The target was a DUF4279 domain-containing protein from Alphaproteobacteria.

Target sequence: MVALRIFGDPLDPDEITQRLGIEPTGWARKGDTRRTASGRDVVAWSGSWRLDAGIPGDLNTQIGALLTRLPSDPSLWRELSHRYQCDVFCGLFLREGNEGTELQPQILSMLGERGLPLGLDIYGLAD

Starting nanobody, numbered sequentially along the chain: QVQLQESGGGTVQPGGSLKLSCSAAPEPGRRVTGMGWFRQAPGQEREFVAGIMMFRGRTYYADSVKGRFTISRDNAMNAVYLQMNSVKAEDTAVYYCAALVALDIRDPYDVEQYWGQGTQVTVSS

Predicted complex (target, then binder):
Amino acid sequence: MVALRIFGDPLDPDEITQRLGIEPTGWARKGDTRRTASGRDVVAWSGSWRLDAGIPGDLNTQIGALLTRLPSDPSLWRELSHRYQCDVFCGLFLREGNEGTELQPQILSMLGERGLPLGLDIYGLAD
Amino acid sequence: QVQLQESGGGTVQPGGSLKLSCSAAPEPGRRVTGMGWFRQAPGQEREFVAGIMMFRGRTYYADSVKGRFTISRDNAMNAVYLQMNSVKAEDTAVYYCAALVALDIRDPYDVEQYWGQGTQVTVSS
Repeated sequence: MVALRIFGDPLDPDEITQRLGIEPTGWARKGDTRRTASGRDVVAWSGSWRLDAGIPGDLNTQIGALLTRLPSDPSLWRELSHRYQCDVFCGLFLREGNEGTELQPQILSMLGERGLPLGLDIYGLAD
Repeated sequence: QVQLQESGGGTVQPGGSLKLSCSAAPEPGRRVTGMGWFRQAPGQEREFVAGIMMFRGRTYYADSVKGRFTISRDNAMNAVYLQMNSVKAEDTAVYYCAALVALDIRDPYDVEQYWGQGTQVTVSS
């Protein structure tokens, strides 16, 4: 799973949508409360804005698809990252004991041009 | 399910300091994605105090505690700490540890919020 994430207190999701020119996959304002299927409440500790890559594929495919839909202007990303926490999140779920992949130079350049860190959350085979 | 163990509550004088601790023991396959503290004074609703996301360490504070309280984490221990400085009478409450736990290891945005049993903090002369 690959997503752009932006967190802020106080982040206004509508502002982020306008600045990036794309609707989020998910969002919250600080203090928003939602009820889960189990009947528990979850209270948002911060404003948030999230855009999923929304397609299958390896990391290069998903990151490439995500970033090509987003502005490339470095000054925009510097301003957002100064005001908010921004990253590209990747959840990796291992299916074998040893797995590997390559990030292509173009993908790394697209992240670097925007000043976006790549966060990897790697889940092993156990559990 | 997750088990939360709180400690560090007690009595402290105004202007003093106290440190609260909480550790989480989730069931296998469950991931703690955030931990924090809420508090409840008698006759009041439970209110958010501070929180921290375990992955990137982003912190959150209620306005009433900014500059006085500091939240920190120990990912190896699945633990969170609340350092309370310059405490005031209004900080008297039962403090509840809270944890955000991913319901599906493959969907970190589908979380539940769990609570500890609470630890009393009393600020008195």

Every structure and binding outcome here came from computation, and none was measured.

## Trial 1: G29N+Y109V

In the starting design, the first baseline, G29 in CDR1 had no stable target contact. Y109 in CDR3 lay against target M1, R5 and R50 and made a backbone hydrogen bond to R34.

The G29N+Y109V mutations compromised predicted affinity. No reliable pose emerged, so contacts could not explain the loss, and the baseline stayed.

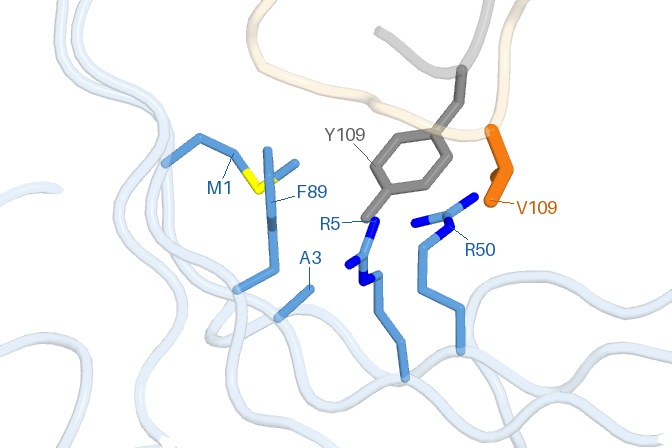
Y109V near target M1, R5 and R50, with the old side chain gray, the new one orange and target residues blue. Dashes in these pictures mark polar contacts in a single prediction; some don't hold up in repeat predictions, and the text doesn't count them.

## Trial 2: I52W

I52 in CDR2 only grazed target W45.

In a word, the prediction for I52W was neutral. The larger tryptophan still hardly reached W45. Elsewhere, binder W115 met target V43, while binder E112 lost its salt bridge to target R40 and some CDR2 packing disappeared. These changes may have offset each other, and the mutation was not kept.

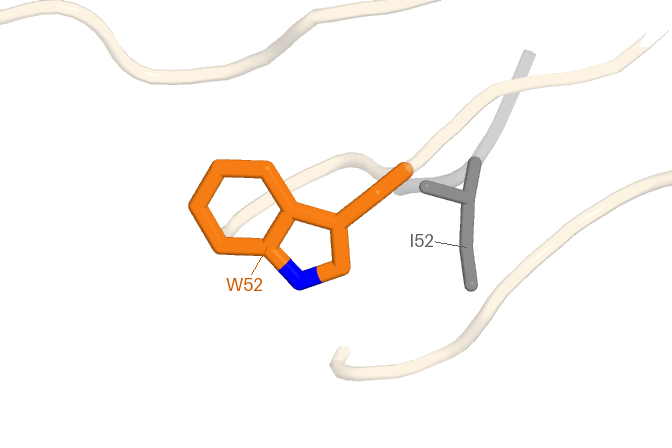
I52W, with no target residue near enough to draw.

## Trial 3: Y109V+E112D

Both sites were in CDR3. Y109 touched target M1, R5, R34 and R50, while E112 hydrogen-bonded to target T36 and S38 and formed a salt bridge with R40.

The outcome was no real change in predicted binding, and the baseline stood. Valine retained only M1, and the shorter aspartate kept the hydrogen bonds without the salt bridge. This tolerance hinted that G29N had contributed to the loss in trial 1, although it was never tested alone.

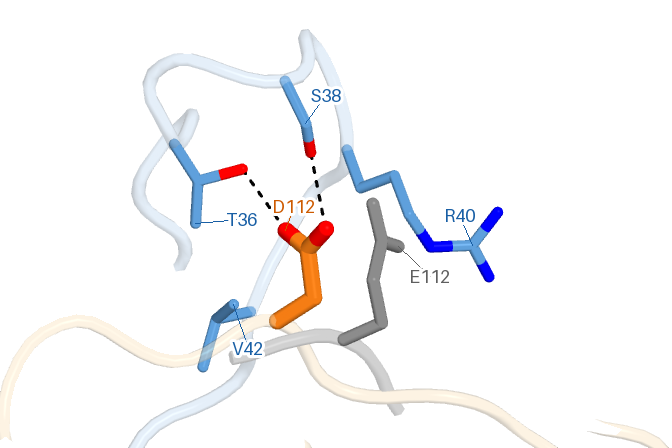
E112D beside target T36, S38 and R40.

## Trial 4: G34E+I105K

G34 in CDR1 scarcely reached target W45, and I105 in CDR3 rested on target F93 and Y123.

The thing to know about G34E+I105K is that it strengthened the modelled interaction, and it became the baseline. E34 packed against W45, while K105 kept Y123 and hydrogen-bonded to the backbone of target G124. The pose shifted, giving binder T59 and D63 backbone hydrogen bonds to target Q85 and D9, respectively. Longer side chains plausibly helped, but neither mutation could be credited separately.

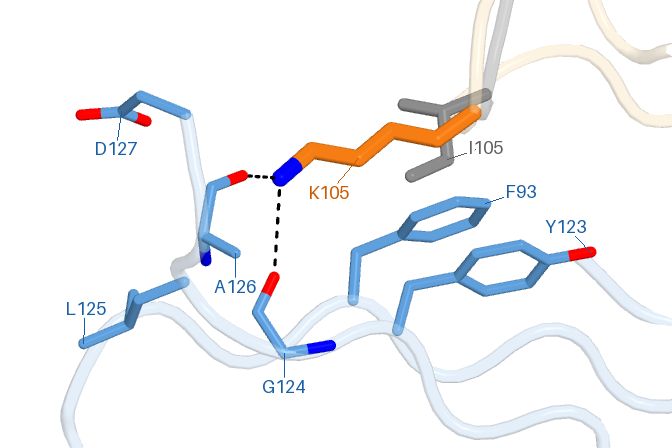
I105K with target F93, Y123, G124 and D127.

## Trial 5: M53G+T59N

In CDR2, M53 now lay against target F7, and T59 made its backbone hydrogen bond to target Q85.

The M53G+T59N mutations lowered predicted affinity and were dropped. Neither new residue held a steady contact, and the bond from binder D63 to target D9 vanished. Stripping a hydrophobic side chain from an aromatic neighbor was one plausible cost, though T59N could also have contributed.

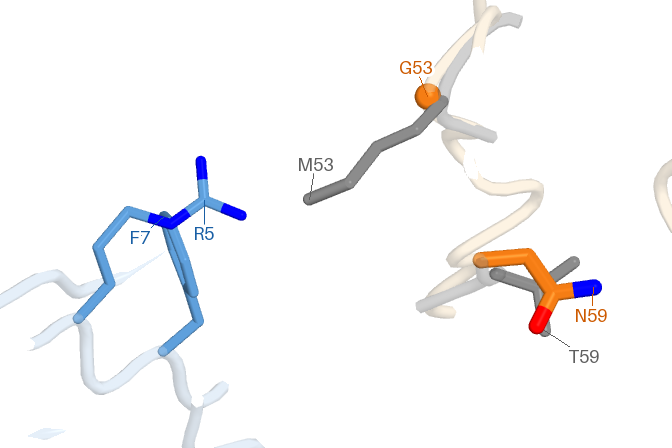
M53G+T59N near target R5 and F7.

## Trial 6: G36H+V111I

G36 in CDR1 just brushed target W45. V111 in CDR3 lightly touched target R34, T36, R40 and V42.

If I had to sum up the prediction for G36H+V111I, it would be far worse. The pair gave no dependable pose and was discarded. Both mutations added bulk, so crowding was possible, but there were no contacts to confirm it.

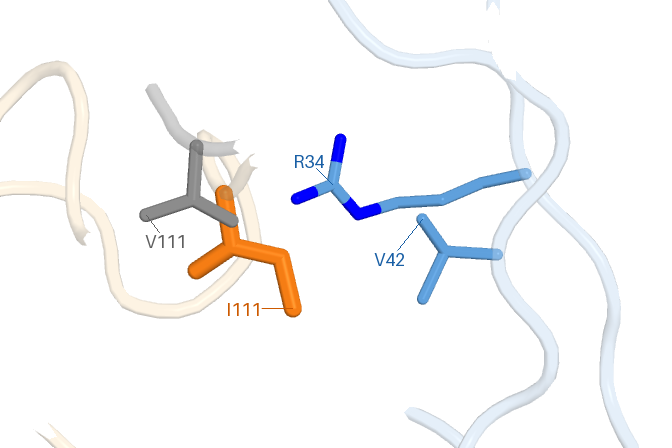
V111I beside target R34 and V42.

## Trial 7: D110E+E112Q

In CDR3, D110 hydrogen-bonded to target T36 and S38, and E112 paired with the positive charge of target R40.

The outcome was a loss of predicted binding, so the baseline held. E110 kept its bonds and added one to the backbone of target A37. Q112 replaced the salt bridge with a hydrogen bond, and binder D63 lost its bond to target D9. Since the bridge had been dispensable in trials 2 and 3, its loss alone was a weak explanation, although removing the charge altogether might have mattered.

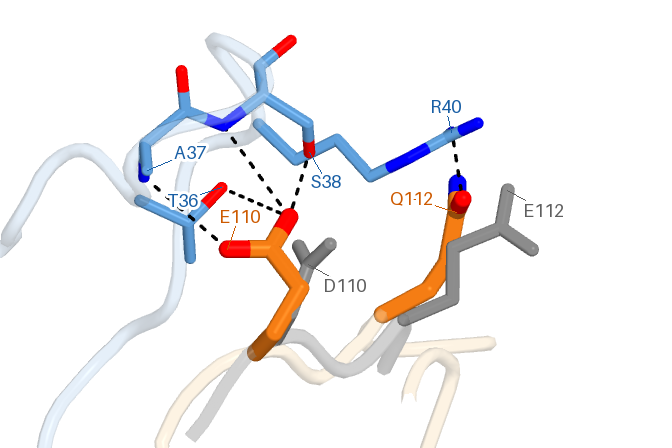
D110E+E112Q with target T36, A37, S38 and R40.

## Trial 8: R58Y

R58 in CDR2 packed against target Q85 and D87, forming a salt bridge with D87 while sitting near the like charge of target R5.

R58Y weakened the predicted interaction and was set aside. The tyrosine found no stable partner, and binder R56, T59 and D63 lost polar contacts too. In this setting, the arginine probably helped hold CDR2 against the target.

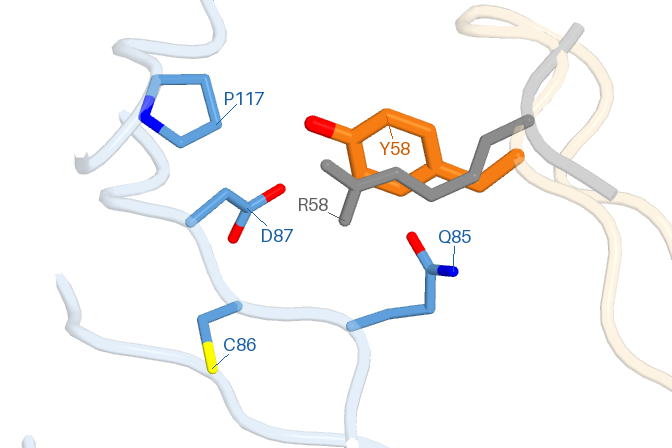
R58Y near target Q85, C86 and D87.

## Trial 9: M54W+R58Y

M54 in CDR2 had no persistent target contact, and nearby R58 still engaged target Q85 and D87.

The M54W+R58Y mutations boosted predicted affinity and entered the baseline together. W54 made no steady contact itself, but binder F55 gained packing against target F89, G119 and L120, and Y58 settled on Q85. Comparison with trial 8 isolated M54W as the helpful change when Y58 was present. It may have acted indirectly, shaping the loop so that F55 reached a largely hydrophobic patch.

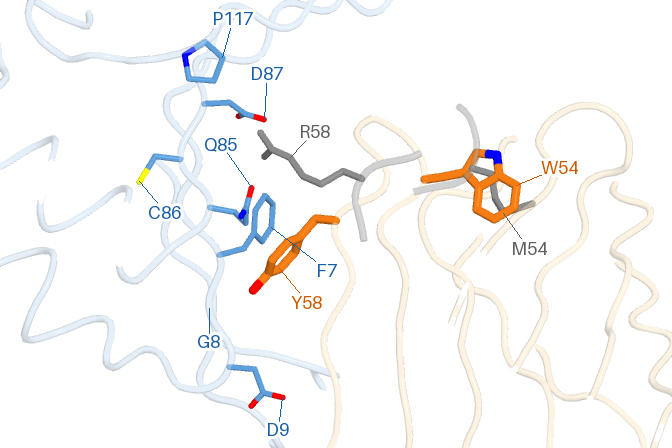
M54W+R58Y with target F7, D9, Q85 and D87.

## Trial 10: L100K

L100 in CDR3 leaned on target W45.

In a word, L100K was predicted to be better, and it was carried forward. Lysine kept W45, added packing against target V42 and hydrogen-bonded to the backbone of V43. Binder V111 also gained a backbone bond to target R34. Lysine likely suited the site because its hydrocarbon stem could cover the ring while its amine reached a backbone carbonyl.

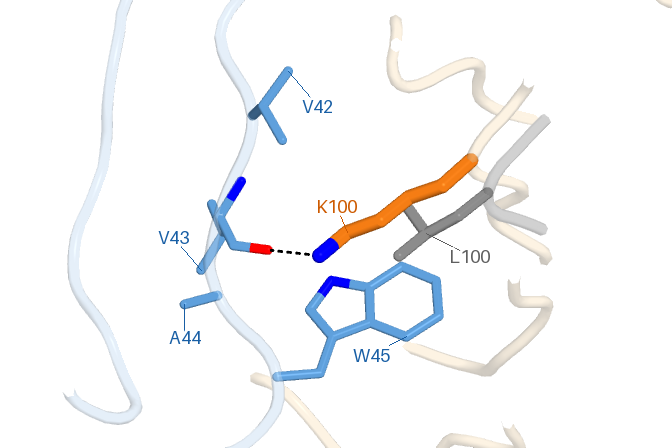
L100K alongside target V42, V43, A44 and W45.

## Trial 11: K105Y+Q113N

In CDR3, K105 touched target F93, Y123 and D127, bonding to the D127 backbone. Q113 lay against target V42 and W45 and bonded to the V43 backbone.

The outcome of K105Y+Q113N was a loss of computed binding, and the pair was rejected. Y105 kept the aromatic contacts but lost D127, while N113 only skimmed the target strand. Asparagine was probably too short to replace glutamine, though the loss of lysine's amine could have mattered as well.

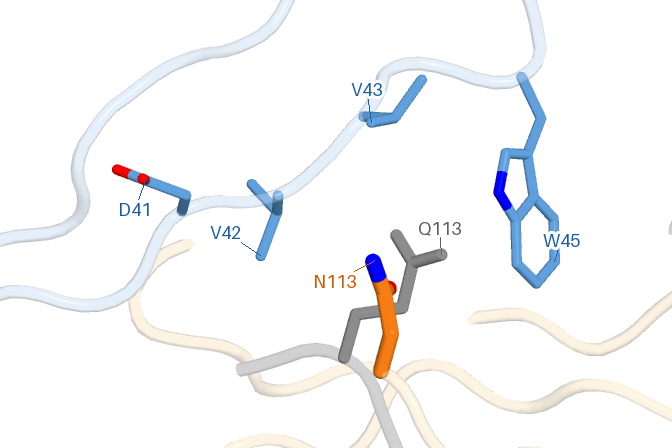
Q113N beside target D41, V42, V43 and W45.

## Trial 12: G36S+Y60K

Binder G36 had only a glancing contact with target W45, and Y60 in CDR2 rested on target D9 and S46.

The thing to know about G36S+Y60K is that it weakened the predicted interaction, leaving the baseline unchanged. S36 remained marginal, and K60 moved onto W45. Binder F38, A98 and K100 lost their packing against that tryptophan, which suggested that rearranging its surroundings cost more than the new contacts returned.

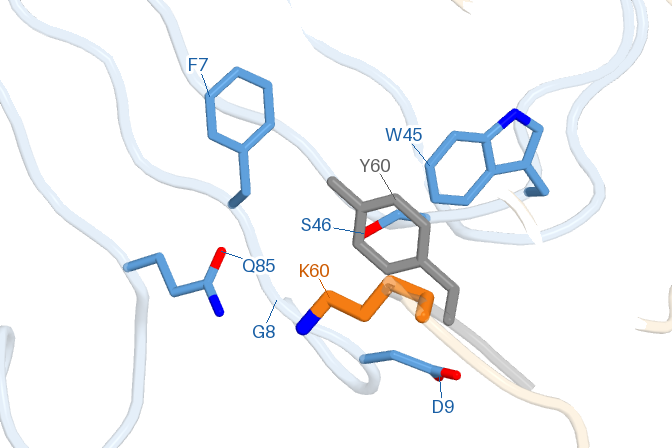
Y60K near target D9, W45 and S46.

## Trial 13: A98W+Q113L

A98 and Q113 in CDR3 both touched target W45, and Q113 also engaged target V42 and the V43 backbone.

The A98W+Q113L mutations sharply reduced predicted affinity and were not kept. Both new residues touched W45, but leucine lost V42 and the hydrogen bond, and binder E34 lost its packing on W45. Crowding by tryptophan, the missing glutamine amide, or both could have been responsible.

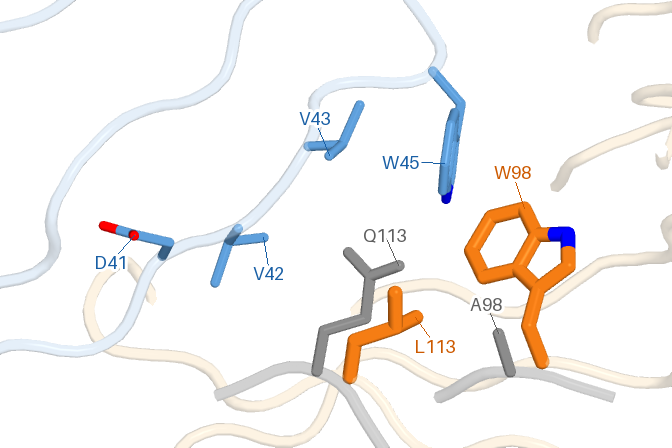
A98W+Q113L with target V42, V43 and W45.

## Trial 14: Y109R

Y109 in CDR3 lay against target R5 and R50.

Summed up in a word, the prediction for Y109R was worse, so tyrosine stayed. Arginine touched target M1 and formed a salt bridge with D52, but it lost R5 and sat close to the positive R50. Repulsion may have outweighed the new bridge, consistent with the tolerance of uncharged valine in trial 3.

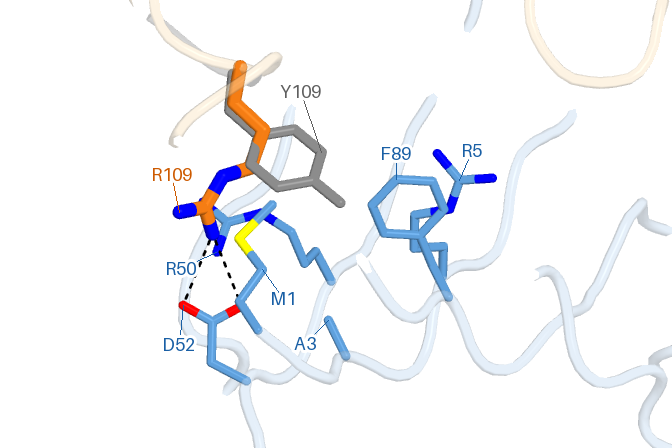
Y109R among target M1, R5, R50 and D52.

## Trial 15: Y114F

Y114 in CDR3 packed against target R40.

The outcome of Y114F was essentially unchanged predicted binding, and it was not adopted. Phenylalanine made the same contact, suggesting that the hydroxyl contributed little.

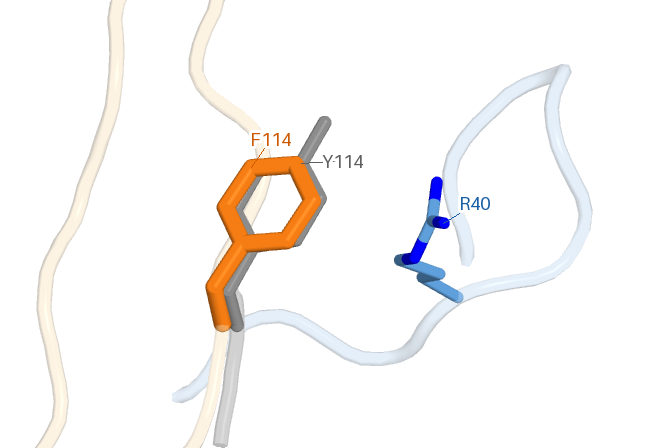
Y114F beside target R40.

## The final design and the target's preferences

The best design carried G34E+M54W+R58Y+L100K+I105K. It was predicted to bind far better than the start, with a confidently modelled interface.

Final sequence: QVQLQESGGGTVQPGGSLKLSCSAAPEPGRRVTEMGWFRQAPGQEREFVAGIMWFRGYTYYADSVKGRFTISRDNAMNAVYLQMNSVKAEDTAVYYCAAKVALDKRDPYDVEQYWGQGTQVTVSS

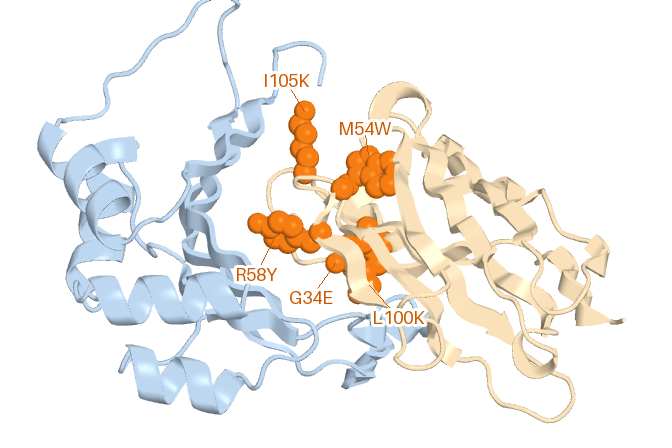
The final complex, with the target pale blue, the binder pale orange and side chains that differ from the start as orange spheres.

The predictions favored a binder that surrounded target W45, here with E34, F38, F48, A98, K100 and Q113. Long side chains with hydrogen-bond donors suited binder positions 100 and 113, where they combined packing with a bond to the target V43 backbone. Binder K105 played a similar double role at target F93, Y123 and D127, although its benefit was seen only together with G34E.

In CDR2, the favored arrangement had M53 on target F7, F55 on the patch around target F89, and R56 paired with target D87. Y58 was favored only alongside W54. Binder R31 paired with target D121, but was never varied. In CDR3, the predictions leaned toward an uncharged residue at 109, and accepted either acid at 112 and tyrosine or phenylalanine at 114.

They argued against a positive charge at binder position 109, next to the target's arginines. With less certainty, because the mutations came in pairs, they also disfavored enlarging binder G36 or A98, removing the M53 side chain, and replacing Y60 or Q113.